Target, the bacterial sulfur carrier protein ThiS: MRVRYGQQEYEFAERMSVRKLLERLGVLPETVVVVRNEEIVTEDEMLDINDEVELIRVVSGGRAGV

Starting antibody Fv: VH: EVQLVQSGAEVKKPGESLKISCKGSGYSLTDSIIGWVRQMPGKGLEWMGVILLIVGLTRYSPSFQGQVTISADKSISTAYLQWSSLKASDTAMYYCARRRVPSAEGDHPRYRSVWGKGTTVTVSS VL: QSVLTQPPSASGTPGQRVTISCSGSSSTFGRGNVYWYQQLPGTAPKLFIYRGKPASSGVPDRFSGSKSGTSASLAISGLRSEDEADYYCAAYDSSLRTRVFGTGTKVTVL

This is the structural model for those sequences.
Amino acid sequence: MRVRYGQQEYEFAERMSVRKLLERLGVLPETVVVVRNEEIVTEDEMLDINDEVELIRVVSGGRAGV
Amino acid sequence: EVQLVQSGAEVKKPGESLKISCKGSGYSLTDSIIGWVRQMPGKGLEWMGVILLIVGLTRYSPSFQGQVTISADKSISTAYLQWSSLKASDTAMYYCARRRVPSAEGDHPRYRSVWGKGTTVTVSS
Amino acid sequence: QSVLTQPPSASGTPGQRVTISCSGSSSTFGRGNVYWYQQLPGTAPKLFIYRGKPASSGVPDRFSGSKSGTSASLAISGLRSEDEADYYCAAYDSSLRTRVFGTGTKVTVL
């Protein structure tokens, strides 16, 4: 799978849950929205080898600034 | 309670511009992905594209790239679909939908996939 | 173009089992998830099946889905008159990098 998080890009040649991905990247689940193939997914969802994944930071004050 | 409220029906002539809206109600859309779907009279569903409201990122289906503009105004939880010059072939029903898979939390409004009721666009001379 | 192909119609009598096929490709069903939508006449589509199971508590257990290779199937057990609707499969197409819908199947209850 290809994973984007801000300016950083990662590739993983294995299937894993969203929860496992966030653990491996040291990302707290409450700080991001996880997008798989243009759809929001939760920690229980599986990510596969061909998936395109984007982690979008959720900034608590950002909604007021944007 | 959680709803997507779409703007009213439109009757237009070829060459006119149009902007239709999809407003979130009962829940913030700021962490949402809104997709647009066309259904021509008597035809099936066609995926047009999406907008990721948090970052304003827009992605189009190849068939619709350059044909429409998808945008949003996060301050009023509203997504838009826009034409600069309508054609008779744009006559259709247009749905917006919040793009979210079912979660372990089931039917909770925050995690539910939601569709608007649609906006009918008629383009005729 | 990269649409998912469905039969245009299917029918059954109340209580029968009806199945709807959906033909995809390696870029859709190879490793992708399959979605099924129900569209009642004059209404917006509703996600009924995700990954072979009812997508919400409001979807009857008599609806189920399966996938094998590049094909998917929706099954309706114990067909009822309220099941008369259009049904669409859907998937993310990794080669087009967009979602696609099937051609649609009209289910008629006789």
């Amino acid at each position: 799978m290809r994973v984007r998080y801000g300016q950083q890009e990662y590739e993983f040649a294995e299937r894993m849950s969203v929860r496992k991905l966030l653990e491996r990247l040291g990302v707290l689940p409450e700080t991001v929205v996880v997008v798989r193939n243009e759809e929001i997914v939760t920690e229980d969802e599986m990510l596969d080898i061909n998936d395109e994944v984007e982690l979008i930071r959720v900034v608590s004050g950002g909604r007021a600034g944007v | 309670e959680v709803q997507l409220v779409q703007s009213g029906a439109e009757v237009k002539k070829p060459g006119e511009s149009l902007k239709i809206s999809c407003k979130g109600s009962g829940y913030s859309l700021t962490d949402s992905i809104i997709g647009w779907v066309r259904q021509m009279p008597g035809k099936g569903l066609e995926w047009m594209g999406v907008i990721l409201l948090i970052v304003g990122l827009t992605r189009y289906s190849p068939s619709f790239q350059g044909q429409v503009t998808i945008s949003a105004d996060k301050s009023i939880s509203t997504a838009y679909l826009q034409w600069s010059s309508l054609k008779a072939s744009d006559t259709a029903m247009y749905y917006c939908a919040r793009r979210r898979v079912p979660s372990a939390e089931g039917d909770h409004p925050r995690y539910r996939s939601v569709w608007g009721k649609g906006t009918t666009v008629t383009v005729s001379s | 173009q990269s649409v998912l192909t469905q039969p245009p119609s299917a029918s059954g009598t109340p209580g029968q089992r009806v199945t709807i096929s959906c033909s995809g490709s390696s870029s859709t069903f190879g490793r992708g998830n399959v979605y099924w939508y129900q569209q009642l006449p004059g209404t917006a589509p509703k996600l009924f099946i995700y990954r072979g199971k009812p997508a919400s508590s409001g979807v009857p257990d008599r609806f189920s889905g399966s996938k094998s290779g590049t094909s998917a199937s929706l099954a309706i057990s114990g067909l009822r008159s309220e099941d008369e609707a259009d049904y669409y499969c859907a998937a993310y197409d990794s080669s087009l990098r967009t979602r696609v819908f099937g051609t649609g199947t009209k289910v008629t209850v006789l």

Residues are numbered sequentially along each chain, not by an antibody convention. Binder residues are marked VH or VL, and unmarked ones belong to ThiS. Every structure and binding effect here comes from computation, and none has been measured.

The site combines a hydrophobic strand surface (V33, V35, I56) with a largely acidic loop running from N37 to E45. Nearby, E52 and E54 lie close to the basic R2 and R4. At the start, VH covers the hydrophobic surface and pairs backbone to backbone with I40, while VL supplies tyrosines and arginines to the glutamates. Each variant is compared with the working design, the best so far.

The first variant combines VH D31Y and VH P102V, and its predicted effect is strongly negative. VH D31 in CDR-H1 only grazes I40, and VH P102 in CDR-H3 only grazes E45. The variant has no reliable pose, and such light contacts do not explain why.

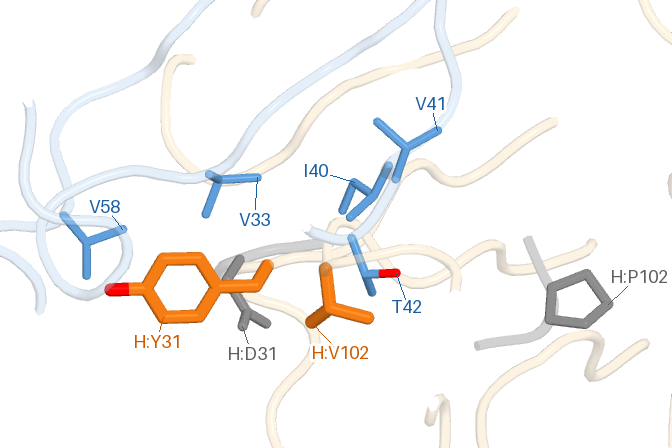
VH D31Y and P102V laid onto the earlier pose near I40, V41 and T42, with old side chains gray, new ones orange and target residues blue. Each close-up shows one of several predicted models, with close polar atoms joined by dashes; some don't hold up in repeat predictions, and the text doesn't count them.

VL R97M, T98S and R99L, all in CDR-L3, are expected to hurt badly. VL R97 forms a salt bridge with E52, and VL R99 forms one with E39 while hydrogen bonding to the N37 backbone. VL T98 hardly reaches E38. No convincing complex emerges, plausibly because methionine and leucine cannot complement these acids.

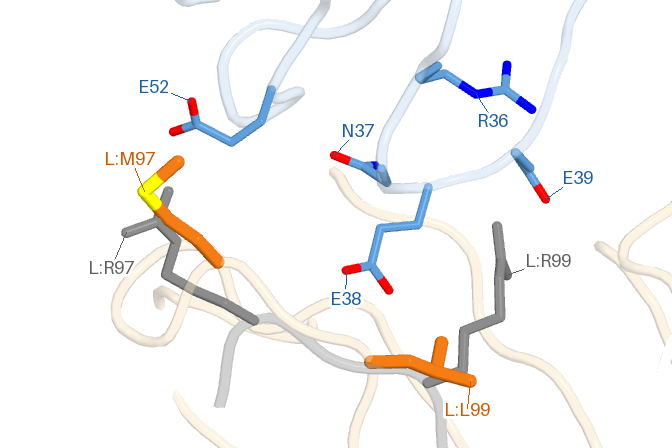
VL R99L and R97M with N37, E38, E39 and E52.

With VH I33L and P102V, predicted binding is reduced. VH I33 in CDR-H1 rests against V35 and E38 to I40. Leucine keeps the hydrophobic character but moves the branch point. With the pose uncertain, neither edit can be singled out.

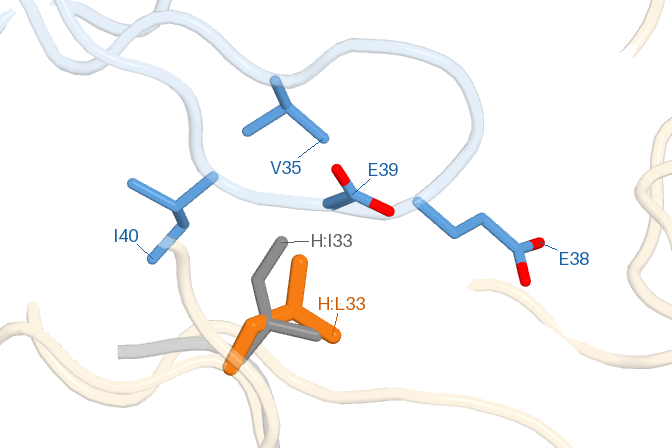
VH I33L with V35, E38, E39 and I40.

Pairing VH I33H with VH V101F has a large negative predicted effect. VH V101 makes the backbone pairing with I40 and fits against E39, V41 and E45. Phenylalanine may crowd that space, and histidine at VH 33 brings polarity to V35 and I40. No dependable pose is available to check either idea.

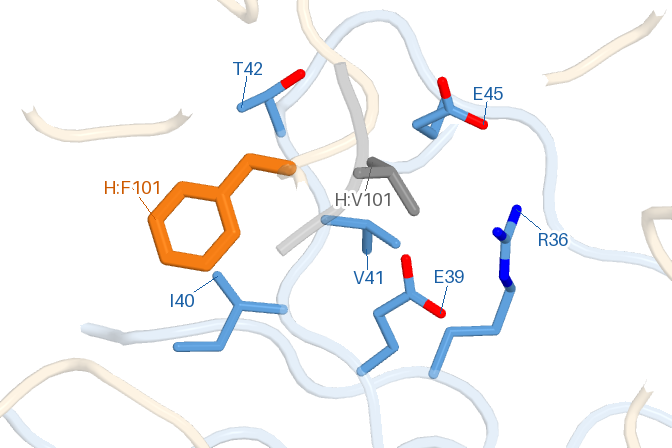
VH V101F laid onto the earlier pose, with E39, I40, V41 and E45.

VH L57H, P102V and H108S together sharply reduce predicted binding. VH L57 in CDR-H2 brushes E54, and VH H108 has no lasting target contact. The pose becomes uncertain for reasons these contacts do not reveal.

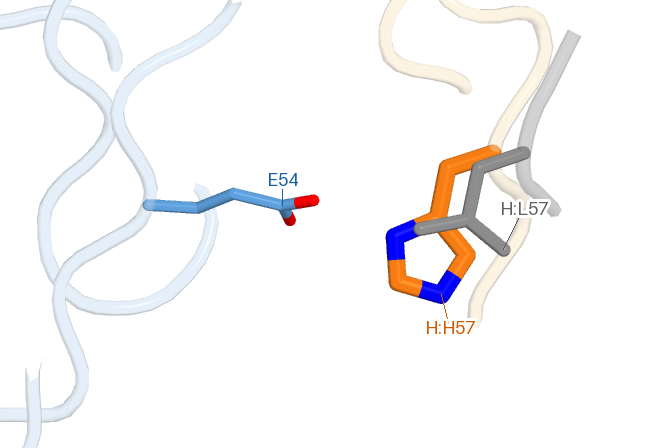
VH L57H laid onto the earlier pose, beside E54.

Next come VH V101I, P102V and E105T, which are expected to hurt considerably. VH E105 makes no stable contact, but the other two edits fall at or beside the backbone pairing with I40. Reshaping CDR-H3 here may disturb that pairing, though the variant yields no trustworthy structure.

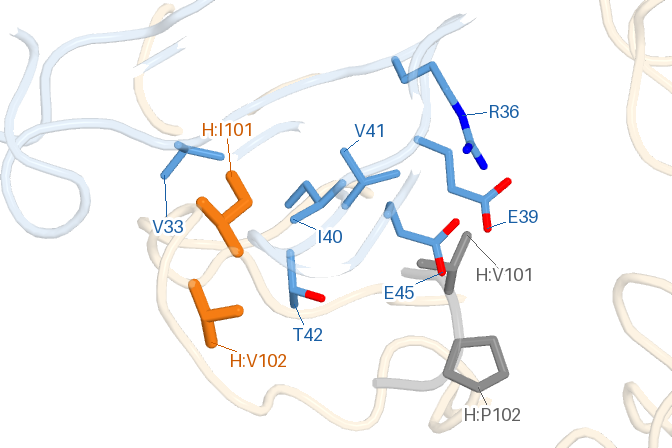
VH V101I and P102V laid onto the earlier pose, with E39 through T42 and E45.

For VH R99L with P102V, the predicted effect is positive. VH 99 gives up its salt bridge to E39, and the leucine just brushes E38. The pose shifts, and VH V102 takes over the I40 backbone pairing from VH V101, adds backbone hydrogen bonds with T42, and lies against E39, V41 and E45. VH S103 also bonds to T42.

Valine has the backbone NH that proline lacks, and it suits an extended strand. Yet every earlier variant with P102V lost ground, and all kept VH R99, so releasing that salt bridge may be what permits the new register. Both edits enter the working design.

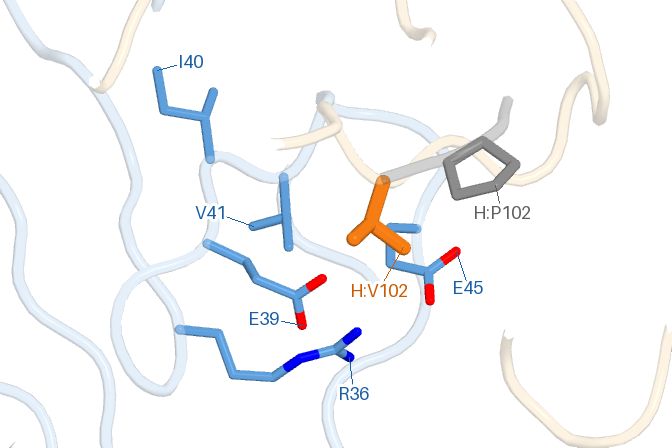
VH P102V, with the old binder laid onto the new pose, near E39, I40, V41 and E45.

Predicted binding is greatly reduced by VL T98Y and R99Y. In the shifted pose, VL R99 holds E38 through a salt bridge and a hydrogen bond to its backbone, while VL T98 only skims it. The variant finds no clear pose, perhaps because tyrosine adds bulk without the charge.

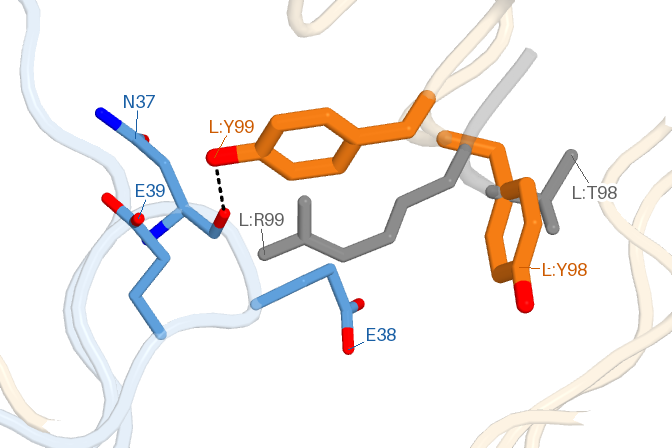
VL R99Y and T98Y with N37, E38 and E39.

VH A104G and R110E have a strongly negative predicted effect. VH A104 sits against D44, and its backbone bonds to D44 and E45. VH R110 has no persistent contact. Glycine may loosen the loop, and glutamate adds negative charge near an acidic site, but no reliable pose separates these explanations.

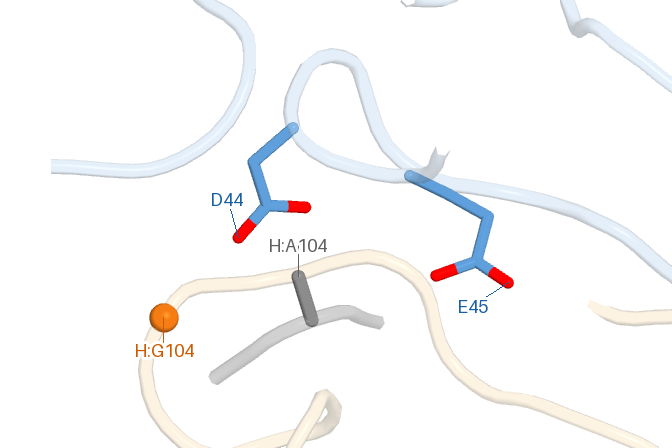
VH A104G laid onto the earlier pose, with D44 and E45.

Combining VH L52V, VH V101M and VL Y50R is expected to hurt a great deal. VH L52 in CDR-H2 covers V33 and I56, VH V101 now rests on I40, and the framework residue VL Y50 lies against E39. The pose is unresolved. Changing the shape of all these side chains may cost more than an arginine near E39 could repay.

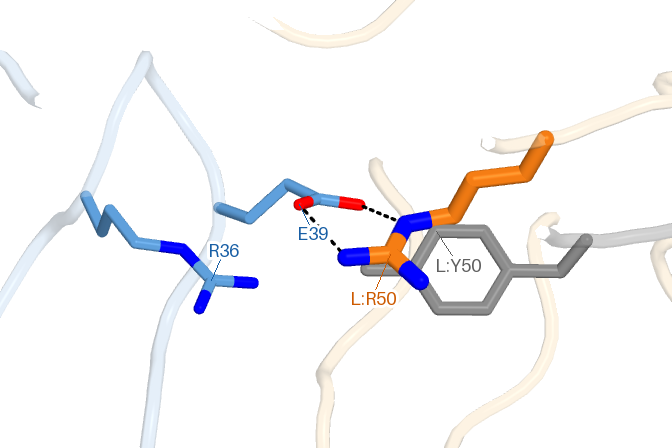
VL Y50R with R36 and E39.

With VH D31V and L52W, predicted binding falls steeply. VH D31 is still peripheral to I40, so the likelier problem is fitting tryptophan where leucine meets V33 and I56. Without a credible pose, that remains an inference.

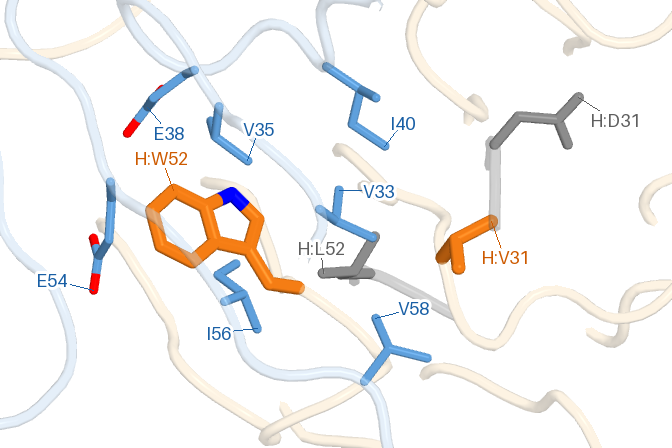
VH L52W and D31V with V33, I40, I56 and V58.

VL Y35S and Y92D are expected to do substantial harm. VL Y35 in CDR-L1 leans on E39 and hydrogen bonds to it, and VL Y92 in CDR-L3 covers N37 and E38. No firm pose remains. Serine probably lacks the reach, and aspartate would place like charge beside E38.

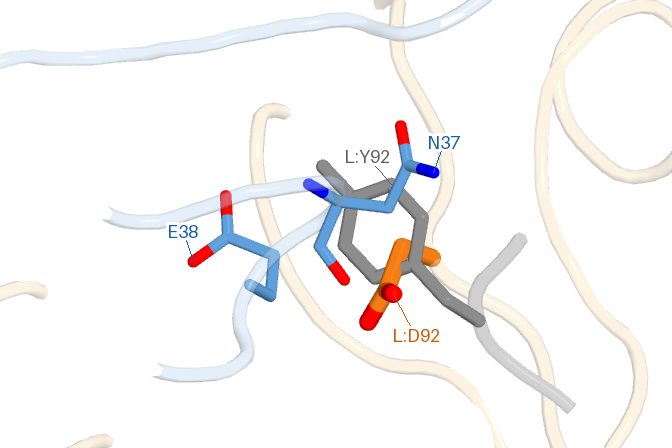
VL Y92D with N37 and E38.

VH I33L and L57H together greatly improve predicted binding. VH L33 keeps the contacts with E39 and I40 and extends to V35. VH H57 still rests on I56 and adds a hydrogen bond to E54, which suits a ring at the border between hydrophobic and acidic surface. VH W47 and V50 engage E38, although CDR-H3 loses some bonds to D44.

Each edit appeared in a losing variant before the pose shifted, so its value seems to depend on context. Both are carried forward.

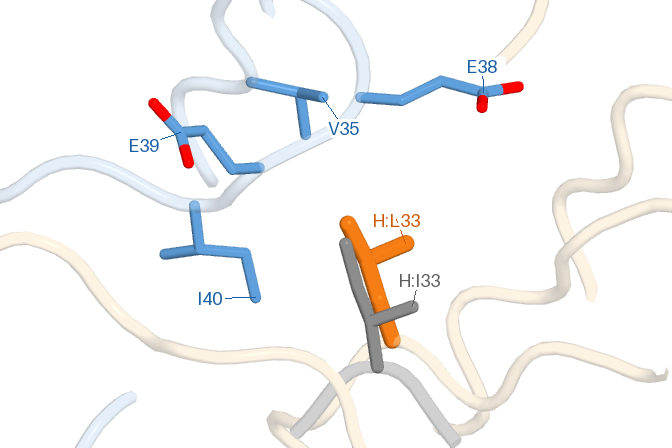
VH I33L with V35, E38, E39 and I40.

The predicted effect of VL Y92L, R97I and R99Y is heavily negative. VL R97 now sits near the like charges of R2 and R4, so replacing it might seem attractive. However, the variant also replaces VL Y92, which covers N37, E38 and E52, and VL R99, which hydrogen bonds to E38. Those losses may explain why no settled pose appears.

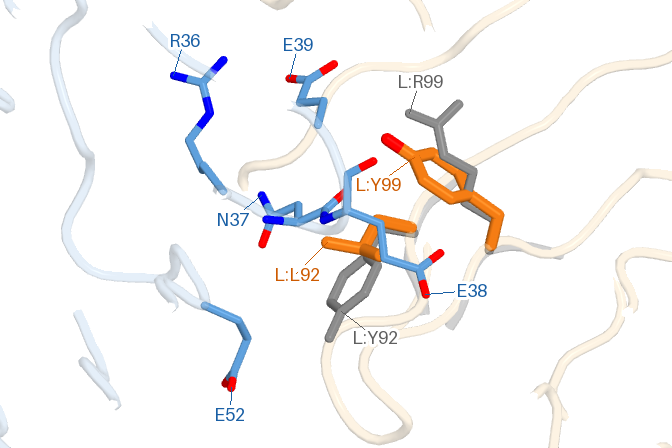
VL Y92L and R99Y laid onto the earlier pose, with N37, E38, E39 and E52.

VH D31Y, VL R31S and VL S94R are expected to help. VL S94 in CDR-L3 hardly reached E52, whereas arginine forms a salt bridge with it and bonds to the N50 backbone. Its own backbone bonds to R2, despite their like charges. VL S31 trades a hydrogen bond to N50 for simple contact, and VH Y31 skims V33, I40 and V58. VL R51 loses its salt bridge to E45. The new arginine offers the clearest explanation, but it is not tested alone. All three edits are kept.

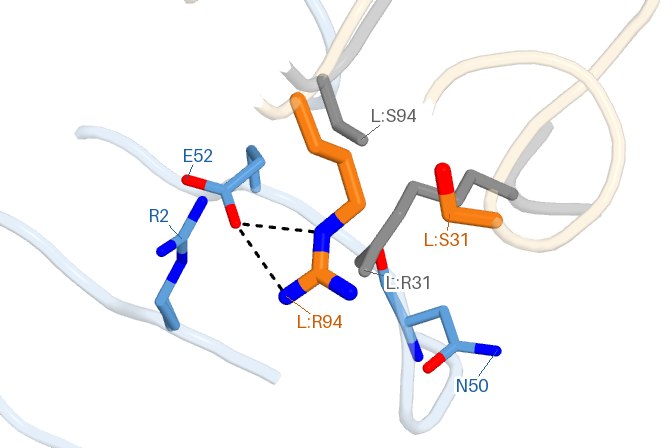
VL R31S and S94R with R2, N50 and E52.

With VH L33F, VH L52Y and VL T98S, predicted binding is much reduced. VH 33 keeps V35 and I40 but loses E39, and VH 52 keeps I56 but loses V33. VL 98 remains marginal. The hydrogen bonds from VH W47 to E38 and from VH H57 to E54 also disappear, suggesting that the larger rings push their neighbors out of position.

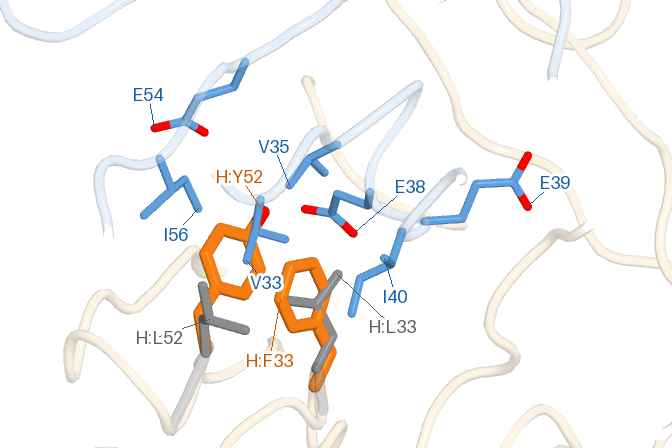
VH L33F and L52Y with V33, V35, E39, I40 and I56.

VH S32R, L53V and G106S improve predicted binding. VH 32 only grazes I40 before and after, and the other two have no regular target contact. Elsewhere, VH S103 gains hydrogen bonds to T42 and D44, and the VH A104 backbone bonds to D44, while VH V102 loses touch with V41. The benefit is presumably indirect, perhaps through loop shape, and the edits are retained.

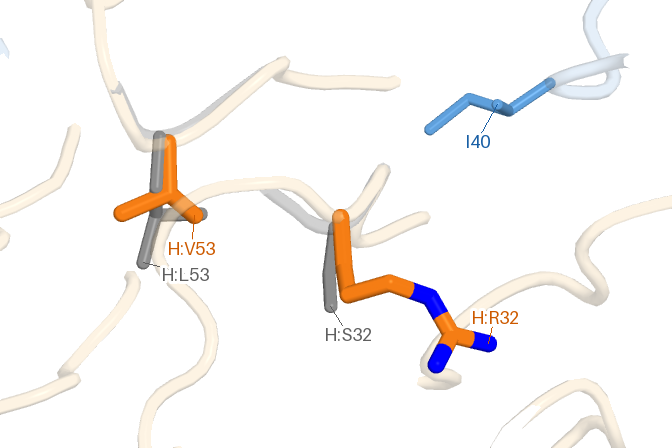
VH S32R and L53V with I40.

The best design overall carries VH D31Y, S32R, I33L, L53V, L57H, R99L, P102V and G106S, with VL R31S and S94R. Its predicted binding is far better than that of the start, and its interface is modelled with confidence.

Final design: VH: EVQLVQSGAEVKKPGESLKISCKGSGYSLTYRLIGWVRQMPGKGLEWMGVILVIVGHTRYSPSFQGQVTISADKSISTAYLQWSSLKASDTAMYYCARLRVVSAESDHPRYRSVWGKGTTVTVSS VL: QSVLTQPPSASGTPGQRVTISCSGSSSTFGSGNVYWYQQLPGTAPKLFIYRGKPASSGVPDRFSGSKSGTSASLAISGLRSEDEADYYCAAYDRSLRTRVFGTGTKVTVL

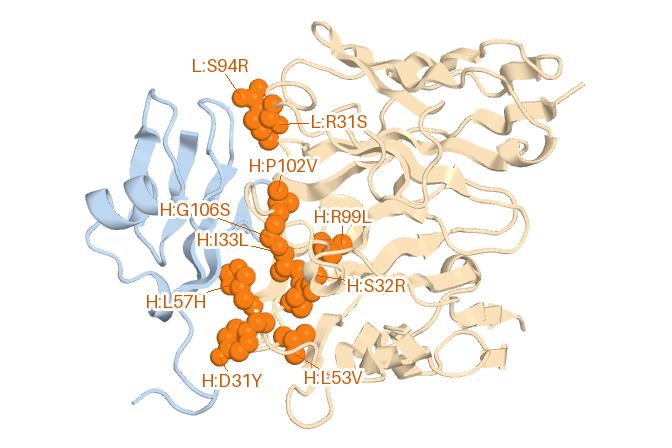
The final complex, with ThiS pale blue, the binder pale orange and side chains that differ from the start as orange spheres.

The predictions favor a CDR-H3 whose backbone follows the target from I40 to E45, with valine at VH 102 accompanied by leucine at VH 99, and small residues at VH 103 and 104. On the hydrophobic surface, they favor medium aliphatic side chains at VH 33, 52 and 101, with histidine at VH 57 spanning I56 and E54. Around the glutamates, they favor tyrosines at VL 35, 50 and 92, and arginines at VL 99 for E38 and at VL 94 and 97 near E52.

They argue against large rings at VH 33, 52 or 101, added acids near the acidic loop, and removal of the VL tyrosines or CDR-L3 arginines. Because every variant combines edits, these preferences are better supported as combinations than as rules for single positions.